# Fitting an antibody to a Yersinia DUF2513 protein

This site on a DUF2513 domain-containing protein from Yersinia poses a mixed chemical problem. Acidic side chains, which need water or polar partners, lie beside hydrophobic patches and exposed backbone. An antibody Fv has to accommodate all of them at once.

Target sequence: MYQKNPELMHDILVKVTQLGVHDSGISPYQFSPHEPEYVGYQMMCMDDMDLVDAKKSNADDSEIKFDYIIVGLTPAGYEYLANH

Starting Fv: VH: DVQLVESGGGLVQPGGSRKLSCAASGFTFSEYAMHWVRQAPEMGLEWVAYIGKKGSVKYYGDTVKGRFTISRDNPKNTLFLQMTSLRSEDTAMYYCARLDIYRSRIGEPETYWGQGTSVTVSS VL: NIMLTQSPSSLAVSAGERVTMSCKSTQSVSDNPLFRNAYAWYQQKPGQSPKLLIYWVSNRHSGVPDRFTGSGSGTDFTLTINSVQPEDLAVYYCHQFFGLYTFGGGTKLEIK

The predicted pose of the binder on its target:
Amino acid sequence: MYQKNPELMHDILVKVTQLGVHDSGISPYQFSPHEPEYVGYQMMCMDDMDLVDAKKSNADDSEIKFDYIIVGLTPAGYEYLANH
Amino acid sequence: DVQLVESGGGLVQPGGSRKLSCAASGFTFSEYAMHWVRQAPEMGLEWVAYIGKKGSVKYYGDTVKGRFTISRDNPKNTLFLQMTSLRSEDTAMYYCARLDIYRSRIGEPETYWGQGTSVTVSS
Amino acid sequence: NIMLTQSPSSLAVSAGERVTMSCKSTQSVSDNPLFRNAYAWYQQKPGQSPKLLIYWVSNRHSGVPDRFTGSGSGTDFTLTINSVQPEDLAVYYCHQFFGLYTFGGGTKLEIK
Repeated sequence: MYQKNPELMHDILVKVTQLGVHDSGISPYQFSPHEPEYVGYQMMCMDDMDLVDAKKSNADDSEIKFDYIIVGLTPAGYEYLANH
Repeated sequence: DVQLVESGGGLVQPGGSRKLSCAASGFTFSEYAMHWVRQAPEMGLEWVAYIGKKGSVKYYGDTVKGRFTISRDNPKNTLFLQMTSLRSEDTAMYYCARLDIYRSRIGEPETYWGQGTSVTVSS
Repeated sequence: NIMLTQSPSSLAVSAGERVTMSCKSTQSVSDNPLFRNAYAWYQQKPGQSPKLLIYWVSNRHSGVPDRFTGSGSGTDFTLTINSVQPEDLAVYYCHQFFGLYTFGGGTKLEIK
């Protein structure tokens, strides 16, 4: 159904690098005009690719299927961003 | 309590092989990347290898690339380092580590180290 | 291909003195400003595992006394201990974590 979107994945990675110590993380709702579930799917794929450190949001009451919070990059995420 | 316990060290002949293990407990092992770091007698720290949480992404230090293989068994909470073509320069204390330093952009980084297992390469 | 060179390799000072130690990389880890500050400092006391002191050049880990200060940019990074205490006897390592992980050779601090 959904496909990987390399350009959106790159944009997500860049936003993760801008997190500060007091931030709460990157959510699927922060990439308008993209739909949150579609962004969440990208985040799930990025977690499976070991590009990000992500965890499922408070899943019991989540409005979308792929409700992830990204809290950091992995070494692979940094490498991906440097080469794309 | 996070615990990392290394094993499998010992005396090995040059050119020999050895497989190190690290048993992890006190955290969800499959959610974290893991590292091997070594320290030769009276020498500094040397990063050896990285493995991503899924076990598919791996990186190696230049001095061990092609000779060492990092792997993990997530159901068994175990990290491995397969060493081959061992040299005297590989003599060191080998540490299993969880180093979340880049995760620290949100909150503080957490670093955990095992006690180490000693490998001596001597004829 | 990044190497980290620390200097001095060792030094001995009296308690209360100010100590500065250097870490230089052979090249910038990246031209991209997002990555060029991916440096940290670790303290390793005798018989202990390394402990994180400073991350992303200048952020002090919690529980680290404010006498420890990290600074630097480009290829030159510095750890300063403003008034050395006896418990600061350790080897100090700089560490780079962009792409690959690299440690410096260490600076051994002794108290006279």

Binder residues are marked HC (heavy chain) or LC (light chain) and numbered sequentially along each chain; unmarked residues belong to the target. Every structure here, and every gain, loss or tie, is computed rather than measured. Each candidate is compared with the parent sequence, the best design up to that point.

## Candidate 1

What follows from HC glycine 52 to histidine, HC arginine 105 to leucine and LC phenylalanine 35 to methionine?

Result: Predicted binding holds level, and the parent sequence stays. HC His52 adds a hydrogen bond to the Asp47 backbone and packs against Asp48 and Asp50. HC Leu105 trades contacts with Leu19 and Val21 for Val71 and Leu73, while LC Met35 keeps Tyr78 but releases Thr17 and Leu81. Gains and losses may cancel.

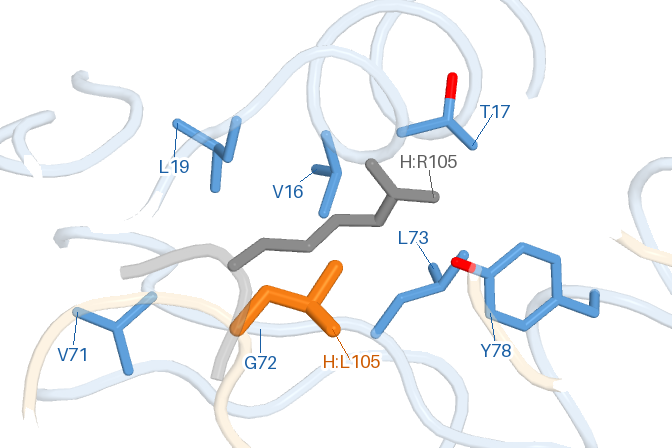
HC arginine 105 to leucine near Leu19, Val71 and Leu73, with the old side chain gray, the new one orange and target residues blue. Dashes in these pictures mark polar contacts in a single prediction; the description keeps to bonds found in a majority of the models.

## Candidate 2

How does the design fare with HC lysine 54 to arginine, HC tyrosine 102 to isoleucine and LC phenylalanine 35 to leucine?

Result: No real change in binding is predicted, so none is kept. HC Arg54 extends the salt bridging from Asp48 to Asp47. However, HC Ile102 meets Thr74 instead of Pro75 and Tyr78, and LC Leu35 loses Leu81. Extra charge pairing may offset the lost aromatic packing.

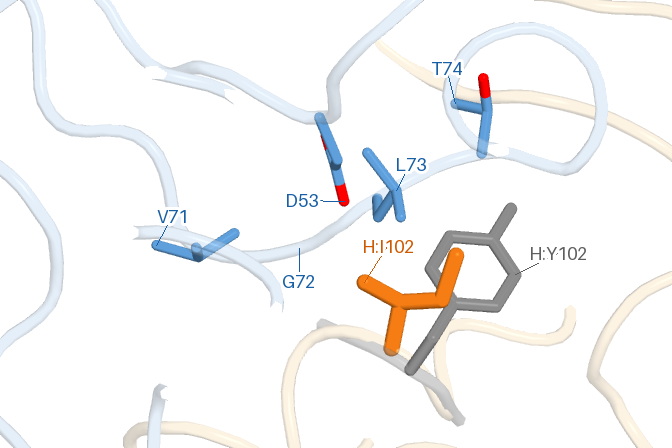
HC tyrosine 102 to isoleucine near Leu73 and Thr74, with the old binder laid onto the new pose.

## Candidate 3

What about HC lysine 53 to tyrosine, LC phenylalanine 35 to isoleucine and LC tyrosine 101 to serine?

Result: The set is predicted to diminish binding and is dropped. It removes the lysine that pairs with Asp47, along with LC rings resting on Tyr78 and Pro75. The complex cannot be modelled reliably, and no single mutation can be blamed.

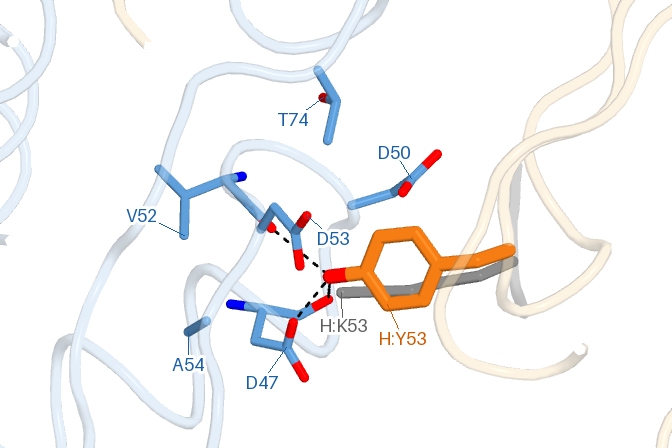
HC lysine 53 to tyrosine near Asp47, Asp50 and Val52.

## Candidate 4

What does HC glycine 52 to alanine do alone?

Result: Predicted binding is essentially unchanged, and glycine stays. The added methyl turns a glancing contact with Asp50 into packing, but offers the carboxylate no polar partner, which may explain the tie.

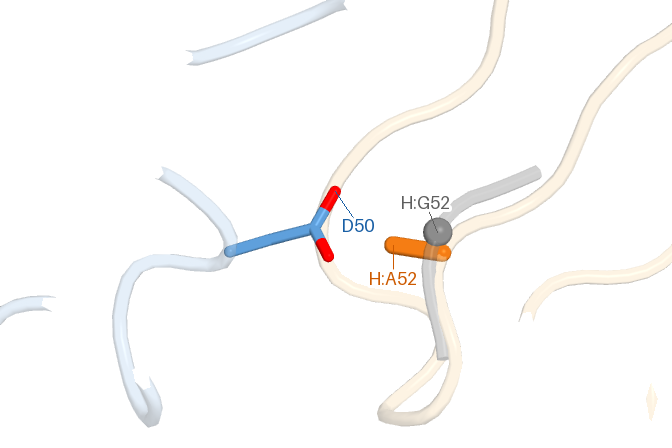
HC glycine 52 to alanine beside Asp50.

## Candidate 5

Does HC arginine 105 to lysine matter?

Result: The swap is predicted to be neutral and is not adopted. Lysine preserves both the packing on Leu19 and the backbone hydrogen bond with Val21. Neither contact appears to need arginine's guanidinium group.

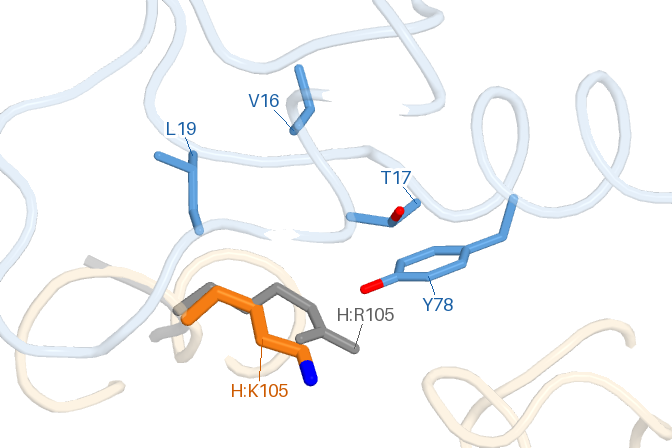
HC arginine 105 to lysine near Thr17 and Leu19.

## Candidate 6

What happens with HC arginine 105 to glutamate, LC leucine 34 to lysine and LC glycine 99 to asparagine?

Result: Together they are predicted to diminish binding, so the parent sequence stands. Previously, HC Arg105 meets Leu19 and Val21, LC Leu34 rests on Thr17, and LC Gly99 grazes Pro75 and Glu79. A new negative charge may suit this acidic target poorly, but without a dependable pose the cause remains uncertain.

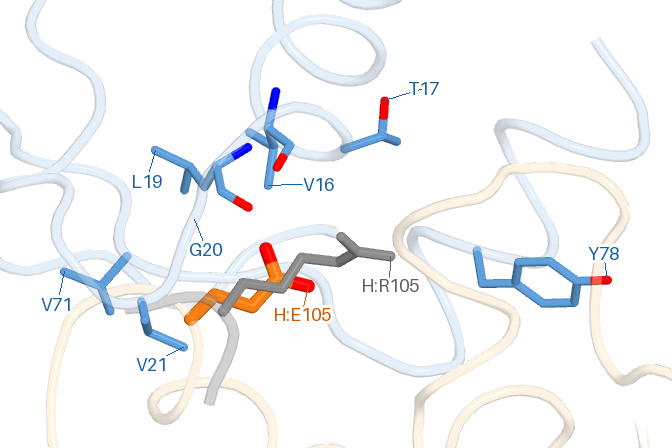
HC arginine 105 to glutamate near Leu19, Gly20 and Val21.

## Candidate 7

How does the third HC binding loop respond to tyrosine 102 to proline, arginine 103 to tyrosine and isoleucine 106 to tyrosine?

Result: This combination is predicted to diminish binding and is discarded. The original residues contact Pro75 and Tyr78, Asp53, and Leu19 and Val71, respectively. A rigid proline and bulky rings could distort the loop, though no trustworthy structure emerges to check this.

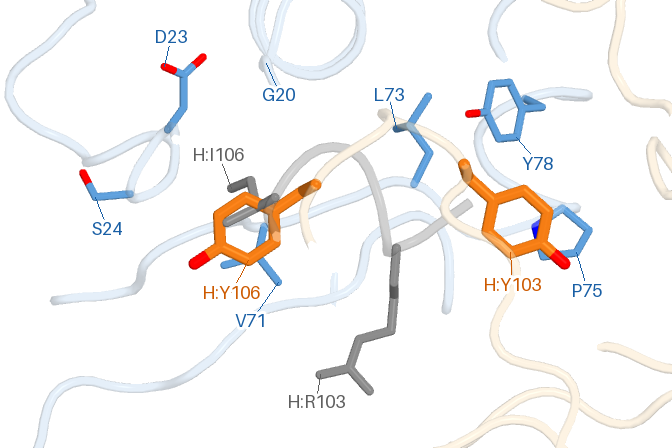
HC isoleucine 106 to tyrosine and HC arginine 103 to tyrosine near Val71, Leu73 and Tyr78.

## Candidate 8

What is the effect of HC lysine 53 to asparagine?

Result: Binding is predicted to stay about the same, and lysine is retained. Asparagine gives up the Asp47 salt bridge and the hydrogen bond to the Val52 backbone. Neighbours seem to compensate: HC Lys54 picks up Asp47, and HC Glu31 pairs with Lys55.

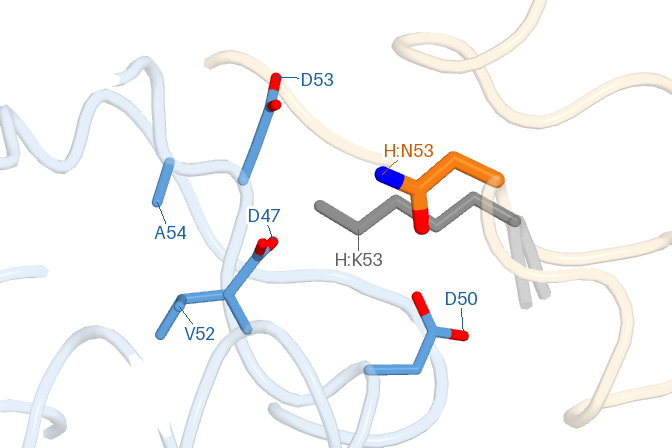
HC lysine 53 to asparagine near Asp47, Asp50 and Val52.

## Candidate 9

What comes of HC glycine 107 to asparagine?

Result: The prediction is a tie, leaving the parent sequence in place. Glycine's backbone hydrogen bond with Val21 disappears and asparagine finds no lasting contact, suggesting that this bond is dispensable here.

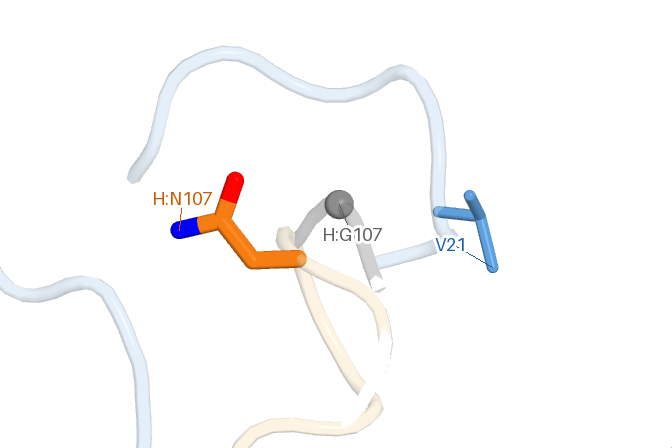
HC glycine 107 to asparagine beside Val21.

## Candidate 10

And HC glycine 107 to histidine?

Result: Predicted binding again holds steady, and glycine remains. Histidine also loses the Val21 bond without replacing it. The position seems to tolerate a side chain but gain nothing from it.

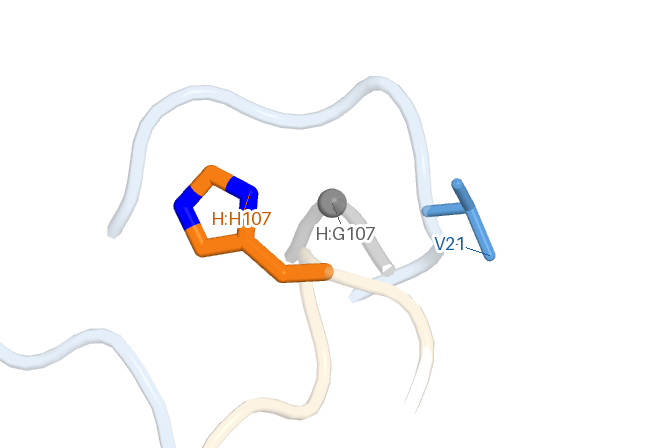
HC glycine 107 to histidine beside Val21.

## Candidate 11

What follows from HC tyrosine 102 to glutamine, LC phenylalanine 35 to tyrosine and LC glycine 99 to asparagine?

Result: The trio is predicted to boost binding greatly and becomes the parent sequence. The mutated residues' own contacts do not explain this. HC Gln102 leaves Pro75 and Tyr78 and only brushes Leu73. LC Tyr35 gives up Thr17, Tyr78 and Leu81 to graze Ala82, and LC Asn99 makes no persistent contact.

Elsewhere, HC Glu31 pairs with Lys55, HC Lys53 pairs with Asp50, and HC Arg103 exchanges its Asp53 salt bridge for packing on Tyr78. The benefit may come from this wider rearrangement, but cannot be assigned to one mutation.

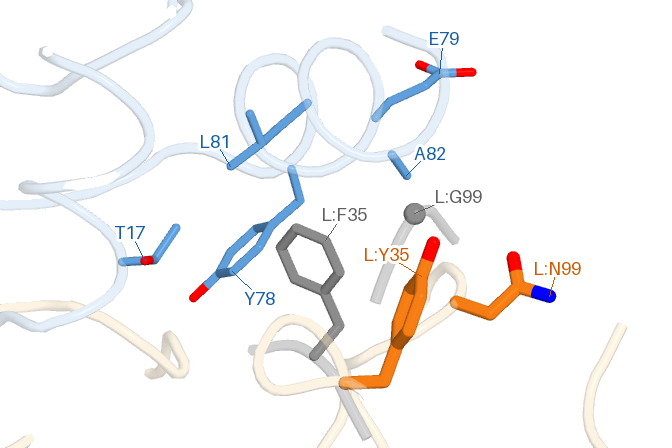
LC phenylalanine 35 to tyrosine and LC glycine 99 to asparagine near Tyr78, Glu79 and Ala82.

## Candidate 12

What does HC arginine 105 to glycine do in this setting?

Result: It is predicted to diminish binding sharply and is rejected. In the parent sequence, this arginine pairs with Asp53 and packs on Gly72. Glycine offers only a backbone hydrogen bond with Asp23. The binder shifts, and HC Lys53 loses Asp50 and Val52, so the missing side chain may help position the whole interface.

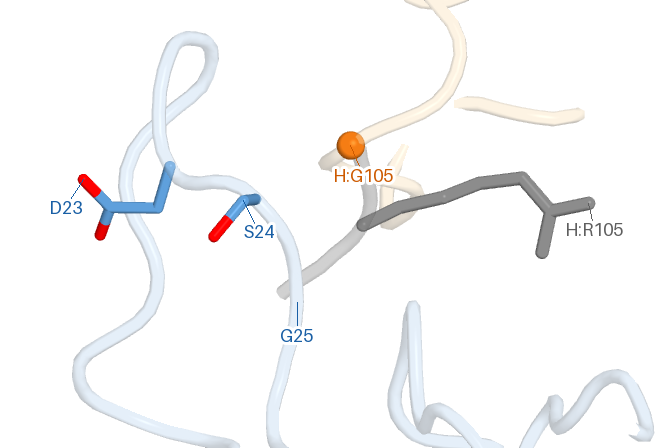
HC arginine 105 to glycine near Asp23, Ser24 and Gly25, with the old binder laid onto the new pose.

## Candidate 13

How about LC tyrosine 55 to aspartate, in the framework?

Result: A steep drop in binding is predicted, so tyrosine stays. Its ring packs against Val21, whereas the short, charged aspartate makes no stable contact. The pose moves, breaking the salt bridges from HC Glu31 to Lys55 and HC Lys53 to Asp50. This framework ring probably helps seat the binder.

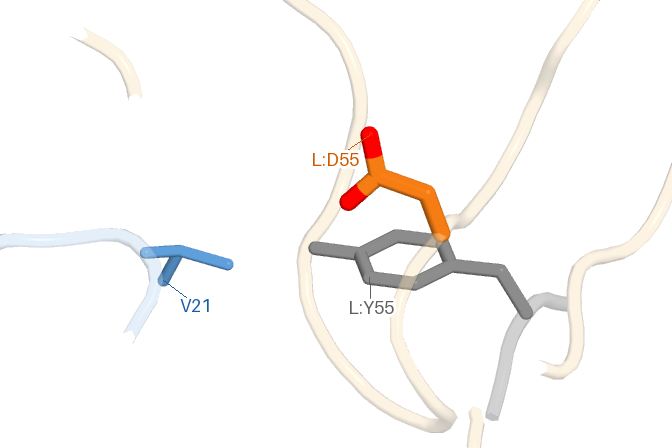
LC tyrosine 55 to aspartate beside Val21.

## Candidate 14

What is the effect of HC arginine 103 to valine?

Result: This mutation is predicted to boost binding and joins the parent sequence. The arginine, no longer paired with Asp53, packs on Tyr78; valine keeps that contact and adds Leu73. A compact nonpolar group likely suits this patch better than an unpaired charge. HC Ser104 loses a hydrogen bond to Tyr78, but LC Tyr35 reaches that ring, LC Leu34 meets Val14, and the HC Arg105 backbone bonds with Val21.

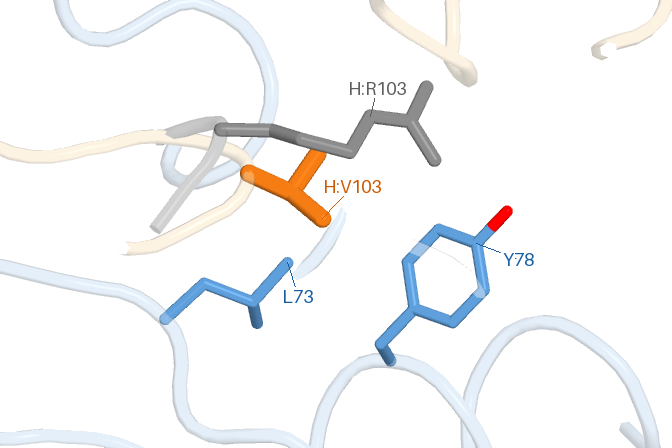
HC arginine 103 to valine beside Leu73 and Tyr78.

## Candidate 15

What happens with HC arginine 105 to tyrosine?

Result: Tyrosine is predicted to diminish binding greatly and is not kept. It packs on Val71 and Gly72 but forfeits the Val21 backbone bond. HC Ile106 also loses Ser24, and HC Lys53 loses Asp50 and Val52. The rigid ring may displace the loop.

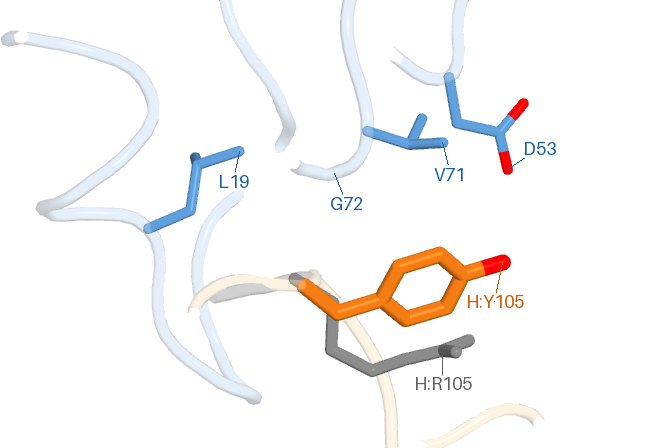
HC arginine 105 to tyrosine near Val71 and Gly72.

## Candidate 16

What comes of HC tyrosine 50 to threonine, HC tyrosine 59 to histidine and HC serine 104 to asparagine?

Result: The set is predicted to diminish binding heavily, and the parent sequence stands. Both positions that held tyrosine lose Pro75, and HC His59 hydrogen-bonds to Asp50 instead of Glu79. HC Asn104 keeps serine's contacts with Thr17 and Leu73 and adds a bond to the Thr17 backbone. Uncovering Pro75 and losing salt bridges to Lys55 and Asp50 plausibly outweigh that addition, though the mutations are not tested separately.

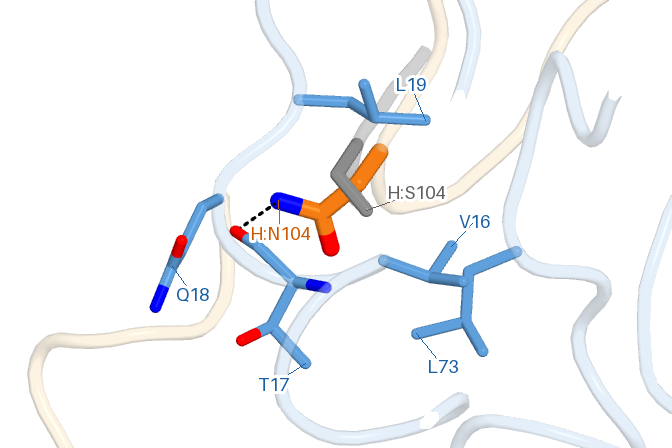
HC serine 104 to asparagine near Thr17 and Leu73.

## What does this target want from a binder?

The best design is candidate 14, which is predicted to bind far better than the start and has a confidently modelled interface. It carries HC Gln102, HC Val103, LC Tyr35 and LC Asn99.

Final Fv: VH: DVQLVESGGGLVQPGGSRKLSCAASGFTFSEYAMHWVRQAPEMGLEWVAYIGKKGSVKYYGDTVKGRFTISRDNPKNTLFLQMTSLRSEDTAMYYCARLDIQVSRIGEPETYWGQGTSVTVSS VL: NIMLTQSPSSLAVSAGERVTMSCKSTQSVSDNPLYRNAYAWYQQKPGQSPKLLIYWVSNRHSGVPDRFTGSGSGTDFTLTINSVQPEDLAVYYCHQFFNLYTFGGGTKLEIK

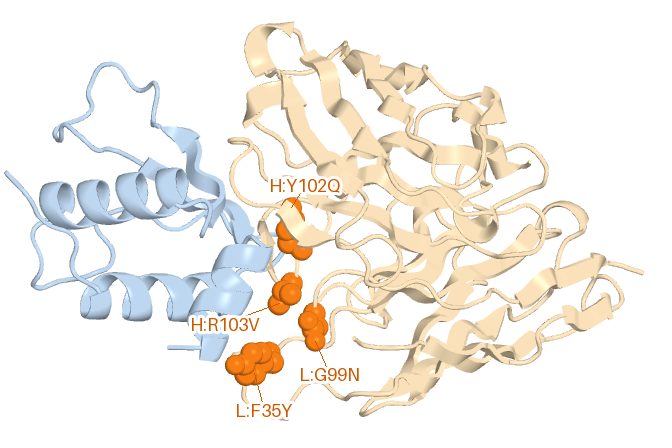
The final complex, with the target pale blue, the binder pale orange and side chains that differ from the start as orange spheres.

The predictions favor charges where they can pair: HC Lys53 and HC Lys54 against the acidic patch of Asp47, Asp48, Asp50 and Asp53, and HC Glu31 opposite Lys55. On hydrophobic surfaces they favor compact HC Val103 against Leu73 and Tyr78, and aromatic LC Tyr55 against Val21. The modelled interface also places HC Tyr50, HC Tyr59 and LC Tyr101 on Pro75, with LC Tyr35 and LC Phe98 on Tyr78.

HC Ser104 through HC Gly107 form backbone hydrogen bonds with Val21, Val71 and Leu73, and HC Ile106 adds nonpolar packing. At HC position 105, the predictions favor keeping arginine, although lysine, and leucine in combination, are tolerated in the starting design. They argue against glycine or tyrosine there, aspartate at LC position 55, and the combination that strips the HC tyrosines from Pro75. Larger side chains at HC positions 52 and 107 bring no predicted gain.